The surface that the binder covered on its target, an SH3 domain-containing protein from Bacteroidota, was made of strands, neighbouring loops and the C-terminal tail, with aromatic side chains scattered among charged ones.

The target sequence was: MLKFLTFILLSIFSSTCFAQFAKIIDKDGYTNLREKASATSRIVGKINSEEIVYTFHDDEFGNWRIADYRNEKNELITGYIHKSRLKEIASYEQIPSLLSNRASASFQMKDIQIDIESDDFDYAKHKKDFSISDYGTYSILDRYKGQEMWGTDGTIPQTHYKSIIIQIRNKTIRIPERDIENLFNINNESVGCYYDYEKDCLYIVATNGDGAGGYVVLFKIEKGKYAGKKLEMPF

The starting minibinder, 79 residues long, was: MPKFSRENFPPPDTDDPEVILDFAEEVLDYVEETDDKKDARFALHLVRQVLSKHFDVLSREPRFFPVLHRFKHLYDKYK

The predicted pose of the binder on its target:
């Protein structure tokens, strides 16, 4: 009499959530942002091709990605996009790193060079540039020079950008001070630089901040001109 | 409506995702009802801290992304 040993395999399913910037690629010129992970669910937004979204992937979503999109009015719209309409920014040709440390990061490939400098933030010198919300025994640094702060959750910044400079085909592009002055707690080791040669688009991506103040930023250079930034929470 | 405080809305001391998400929604309900912009911002910072701290356990819960999206929209409104 043959006894069959049945092995009960206890599987611990651990989910992995992966988040990254992506570009909309749709031959129709736009894609729909859906309320649910279904092509028949309600449309909550429309996003033109070549626009940047921040996506979240988990194996449970199958072929769908949760996407955070900021429209022209800088309003946040969240929904689902099928992965066939997304091109991950990190899948473009990566510009090699030359140097990466606490104070700087540099990248070079052929006629493209990117130089990022960061510095310790002198709070005492800039104290008057902050607005503060006071809640009795608890205070939050609210804004810096009238802009939302990124990189802290209301605490004193430790580091900030000094400069971000791109040299491409004998042009020099400096990202405007106003676009980097409110970005704090810089992690130069997180930087990735990616190039879409067909569209002549350069992307500089970083994950900065500490703990609850964590943020991701994408800077876009399009056809030799600074074309703005995207800022999102990575969670 | 009372002022927002950690005494009125004590953050949970647990890794139970249902308890954490219930707390987050309670604070977000307060944010939607209050007229006090400063209280709303303080409350939203607390929710941000709690959701960020527990992200690994929360991200597997079906309720998490709807709560996260609601939080992000309110945070953006009061930034």

The binder lay against this surface mainly through its second and third helices. All structures and binding outcomes here were computed, and none was measured. Each design was made from the incumbent, the best design up to that point, and compared with it. Residues belong to the binder unless assigned to the target.

Carrying F42A, the binder was predicted to bind like the starting design, which remained the incumbent. The phenylalanine, in helix 2, had rested against target Y135 and Y138, whereas alanine reached only the former. R6 took up contact with target Y138, perhaps making up for the ring.

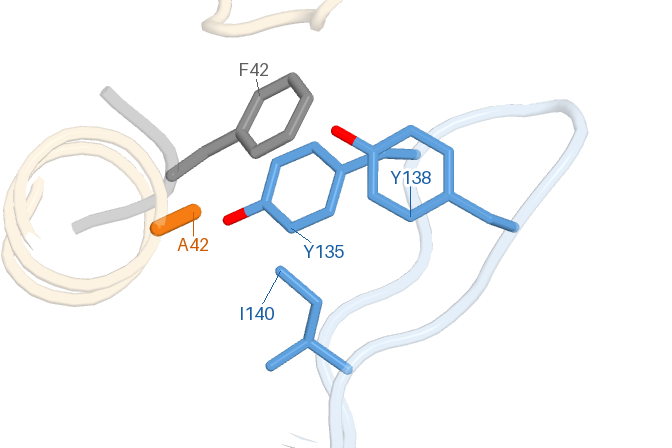
F42A beside target Y135, Y138 and I140, with the old side chain gray, the new one orange and target residues blue. Here and below, any dashes link polar atoms that lie close in one sampled model; the text goes by what most predictions agree on, which may be fewer bonds.

The F64Y change seemed to help predicted binding, and this design became the incumbent. In helix 3, the phenylalanine had made no lasting contact, and tyrosine only grazed target F235, while Q49 gained contact with target A212. These small differences did not clearly explain the gain.

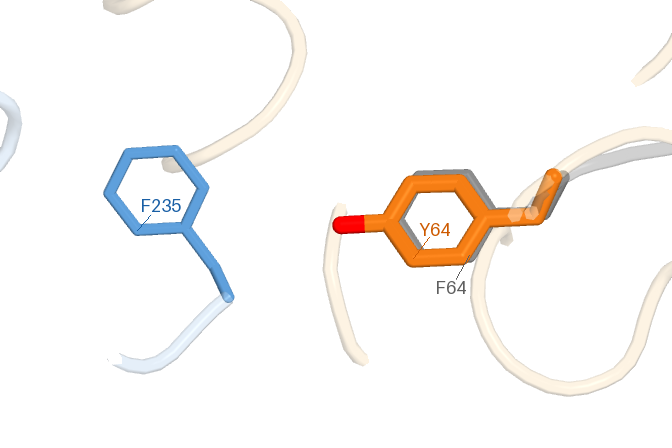
F64Y beside target F235.

F65I with D76T appeared to impair modelled binding. In helix 3, isoleucine kept the phenylalanine's contacts with target F56, F61 and I66 but lost target C17. Threonine replaced a salt bridge to target R70 with a hydrogen bond. Either the branched shape or the missing charge could have been responsible.

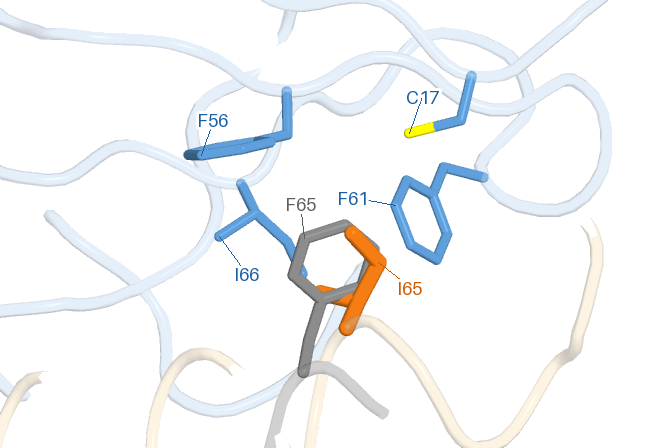
F65I among target C17, F56, F61 and I66.

Versus the incumbent, the S52A variant was predicted to be about as good a binder. This helix 2 position gave up a hydrogen bond to the backbone of target G211, stayed against target F235 and met target A212. The hydroxyl seemed dispensable, though serine was retained.

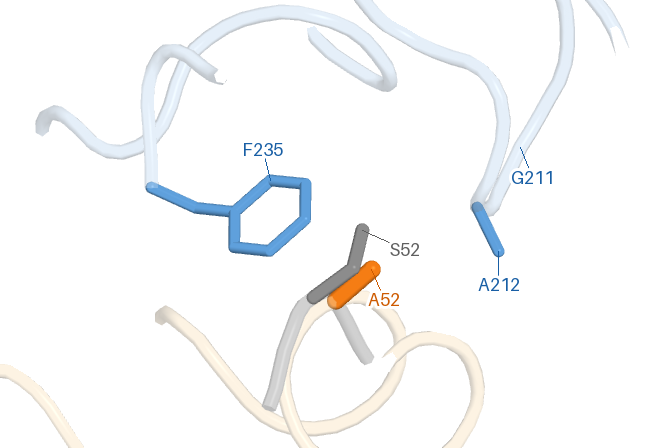
S52A near target G211, A212 and F235.

Computed binding strength for the variant with K38Y and H69Y seemed lower than for the incumbent. Y38, in helix 2, stayed against target Y135 but exchanged a hydrogen bond there for one to the backbone of target D134. Y69, in helix 3, added target F56 and I66 to the histidine's contact with target T78. Meanwhile R48 and S52 lost target F235, suggesting that one or both rings had shifted the binder.

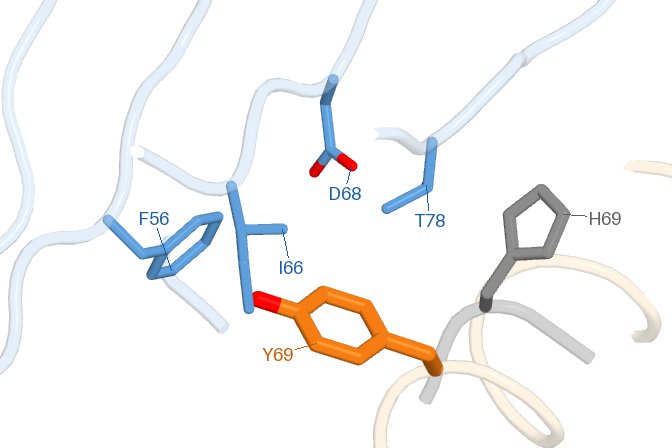
H69Y beside target F56, I66, D68 and T78.

Carrying K72S, the binder was predicted to bind far worse than the incumbent. From helix 3, lysine had formed a salt bridge with target D68, lain against target L76 and M233, and hydrogen-bonded to the backbone of target M233 and F235. Serine merely brushed target L76 and M233, presumably lacking the reach and charge to serve this site.

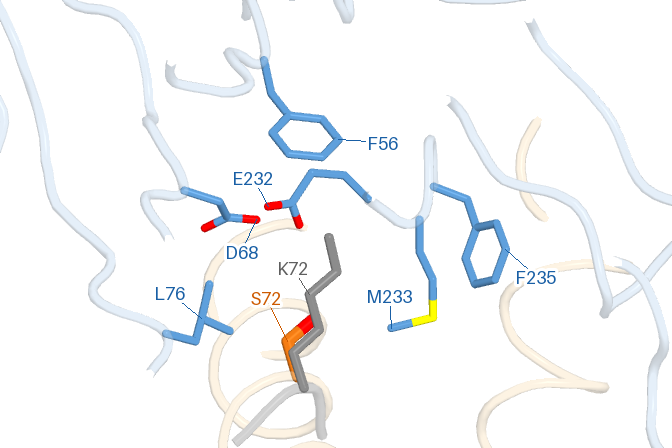
K72S with target D68, L76, E232, M233 and F235.

The K79E change seemed to hurt predicted binding. The binder's terminal residue kept its backbone hydrogen bond to target R143, but its salt bridge with target E148 became a close approach of negative charges. That repulsion was the likely cost.

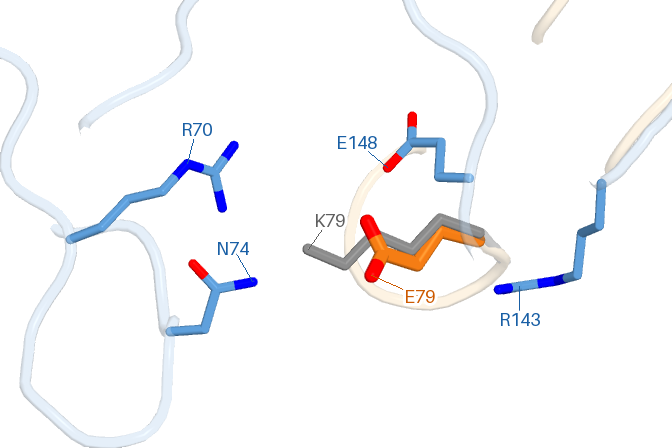
K79E near target R70, N74, R143 and E148.

D36E appeared to impair computed binding. Neither acid at this loop position held a steady contact with the target. Elsewhere, H45 lost packing against target D153, and R48 against target M233 and F235, although other contacts formed. Any effect was probably indirect.

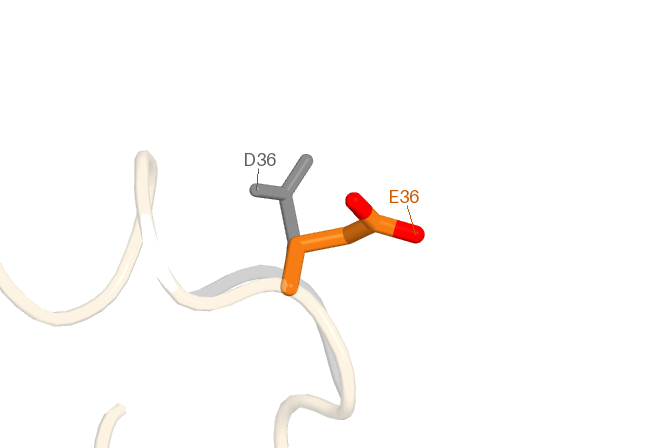
D36E, with the old binder laid onto the new pose and no target residue near enough to draw.

Versus the incumbent, the variant with D36A and F71K was expected to be the weaker binder. Position 36 still lay away from the target. In helix 3, lysine traded the ring's contact with target M233 for a hydrogen bond to the backbone of target F235, while K72 lost its own bond there. Reduced nonpolar contact was a plausible cause, but so was removal of the aspartate.

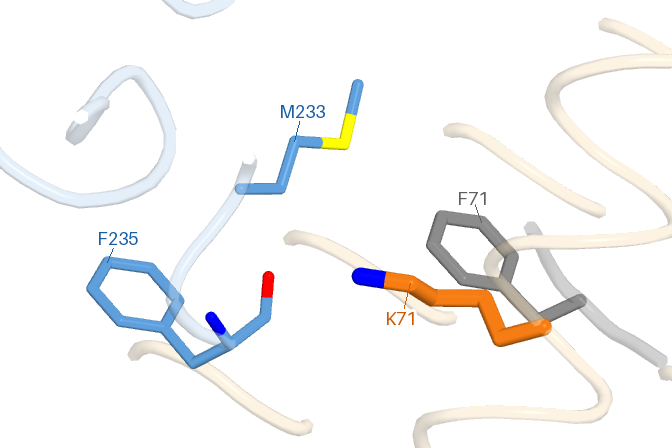
F71K beside target M233 and F235.

Predicted binding strength for the Y64I variant seemed lower than for the incumbent. Isoleucine lost the tyrosine's light touch on target F235, R48 and S52 also left that residue, and Q49 left target A212. Tyrosine may therefore have helped to seat the target's tail against helix 2.

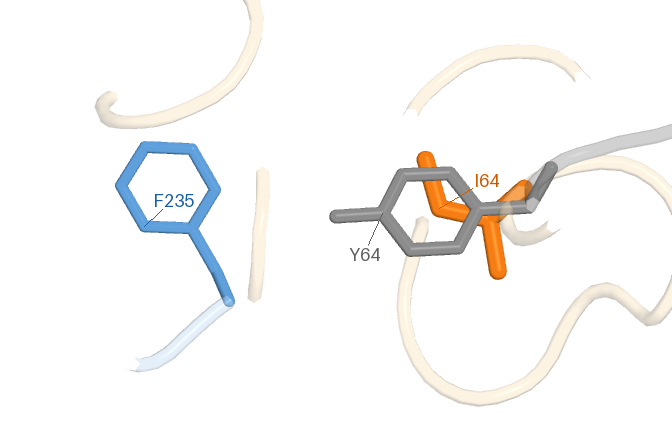
Y64I beside target F235.

Carrying F42I and K72M, the binder was modelled as binding far worse than the incumbent. Of target Y135, Y138 and I140, isoleucine retained only the first. Methionine still touched target L76 but made neither the lysine's salt bridge nor its hydrogen bonds. The earlier single mutations pointed to position 72, although this pair did not isolate it.

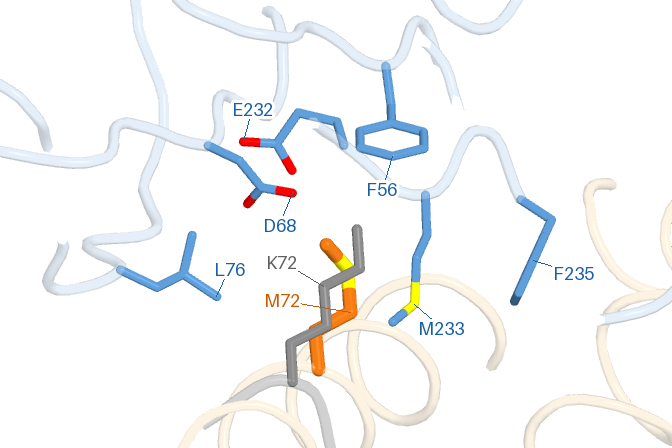
K72M with target D68, L76, E232, M233 and F235.

The F42M change seemed to do little to predicted binding. The flexible, nonpolar methionine preserved contact with target Y135 and Y138 and let go of target I140, again suggesting that no ring was needed here.

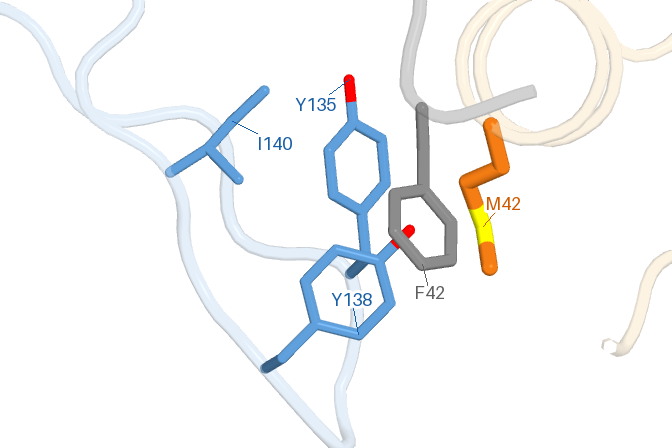
F42M beside target Y135, Y138 and I140.

K72F appeared to impair modelled binding severely. The variant could not be placed reliably on the target, so its contacts were unknown. A bulky, uncharged ring was presumably a poor substitute for an amine that had engaged target D68 and nearby backbone oxygens.

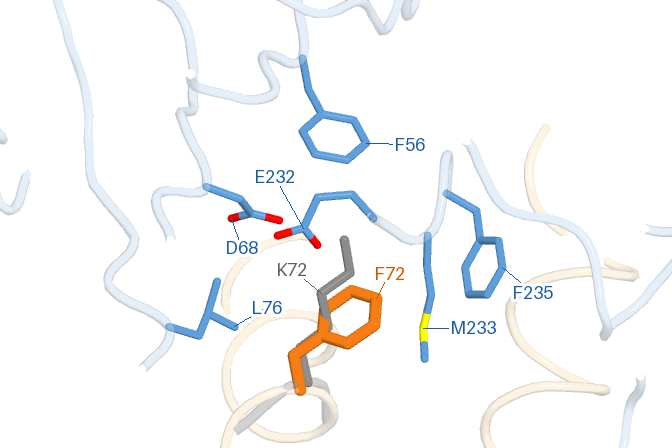
K72F laid onto the earlier design's pose, with target D68, L76, E232, M233 and F235.

Versus the incumbent, the F65L variant was predicted to be much the stronger binder, and it took over. Leucine kept target F56 and I66 while exchanging target C17 and F61 for target F18, against which F55, S59 and Y64 also settled. The smaller side chain may have let a hydrophobic cluster close around that ring. Isoleucine, which branches nearer the backbone and suits helices less well, had not done so, though it had been tested only alongside D76T.

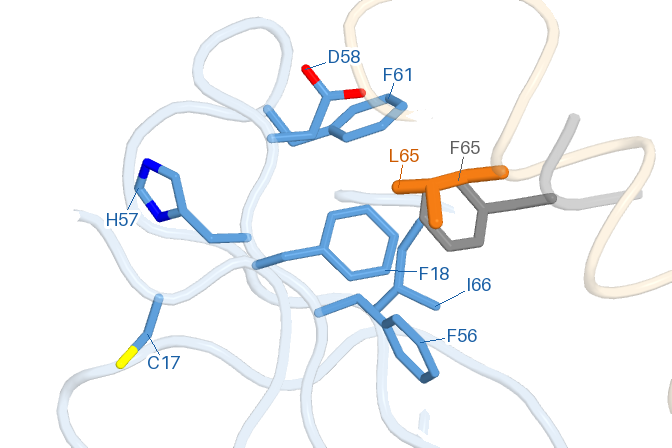
F65L among target C17, F18, F56, F61 and I66.

Computed binding strength for the Y75R variant seemed level with the new incumbent, and the mutation was not kept. Arginine preserved this helix 3 position's contact with target M233 and added a salt bridge to target E148. Y64, however, lost a hydrogen bond to the backbone of target F235, so gains and losses may have cancelled.

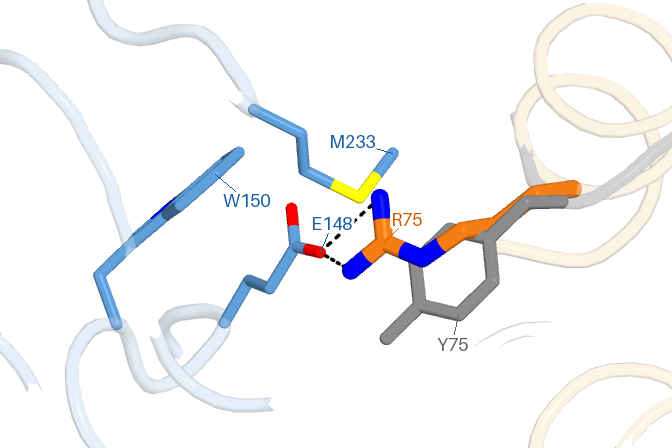
Y75R near target E148, W150 and M233.

Carrying F42A and R48K, the binder was predicted to bind better than the incumbent, and both mutations were kept. Alanine again released target Y138, which now hydrogen-bonded to R6 and H45. In helix 2, lysine reproduced the arginine's hydrogen bond to the backbone of target A212 and its packing against target A212, M233 and F235. F42A had been neutral in the starting design, hinting at a role for R48K, but that mutation was never tested alone and its unchanged contacts offered no explanation.

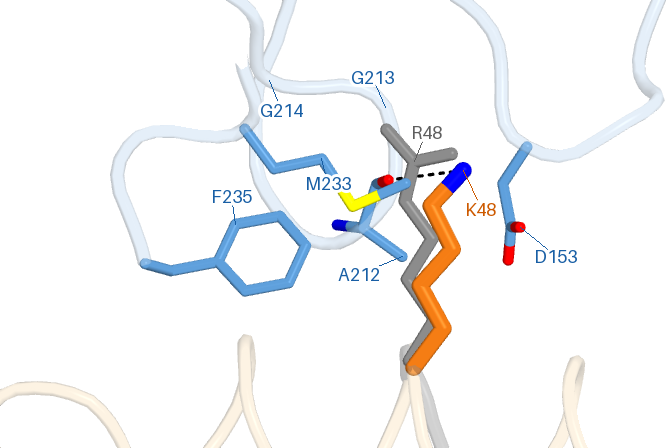
R48K with target D153, A212, M233 and F235.

The K72R change seemed to leave predicted binding about the same, and lysine stayed. Arginine maintained the incumbent's salt bridges with target D68 and E232 and its hydrogen bond to the backbone of target M233. It also touched target F56 and approached the like charge of target R70. Set beside serine, methionine and phenylalanine, it suggested that positive charge was what this site required.

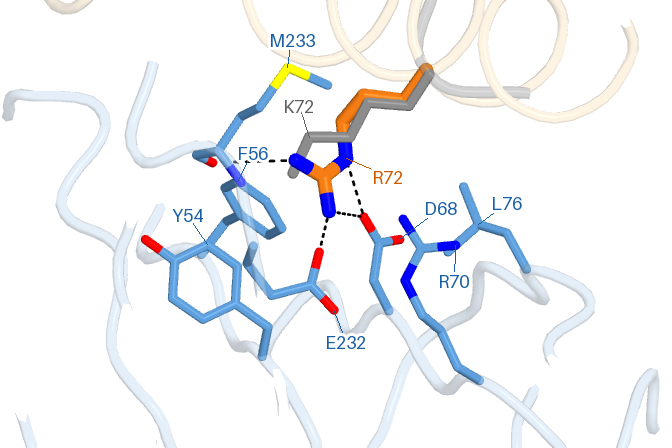
K72R with target F56, D68, R70, E232 and M233.

The best design overall combined F42A, R48K, F64Y and F65L. It was predicted to bind far better than the start, with a confidently modelled interface.

Its sequence was: MPKFSRENFPPPDTDDPEVILDFAEEVLDYVEETDDKKDARAALHLVKQVLSKHFDVLSREPRYLPVLHRFKHLYDKYK

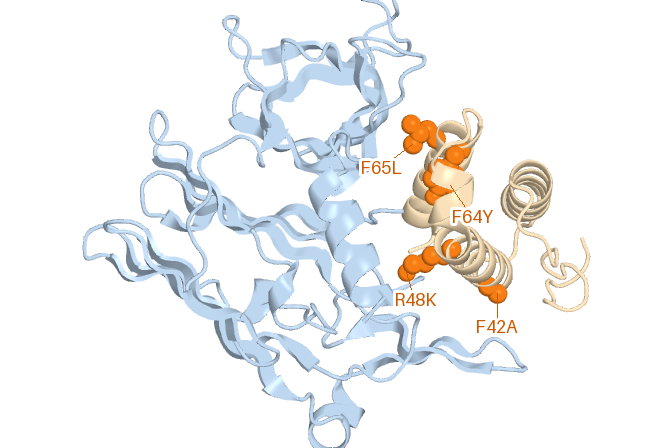
The whole final complex, with the target pale blue, the binder pale orange and the side chains that differ from the start as orange spheres.

The predictions favored, above all, a long, positively charged side chain at binder position 72, facing target D68 and E232, and leucine at 65, among target F18, F56 and I66. They preferred tyrosine to phenylalanine or isoleucine at 64, beside target F235, and favored lysine at 48 together with alanine at 42. There was latitude at 42 (alanine, methionine or phenylalanine), 52 (serine or alanine) and 75 (tyrosine or arginine). They disfavored an uncharged residue at 72, glutamate at 79 opposite target E148, and glutamate at 36, as well as three combinations: F65I with D76T, K38Y with H69Y, and D36A with F71K.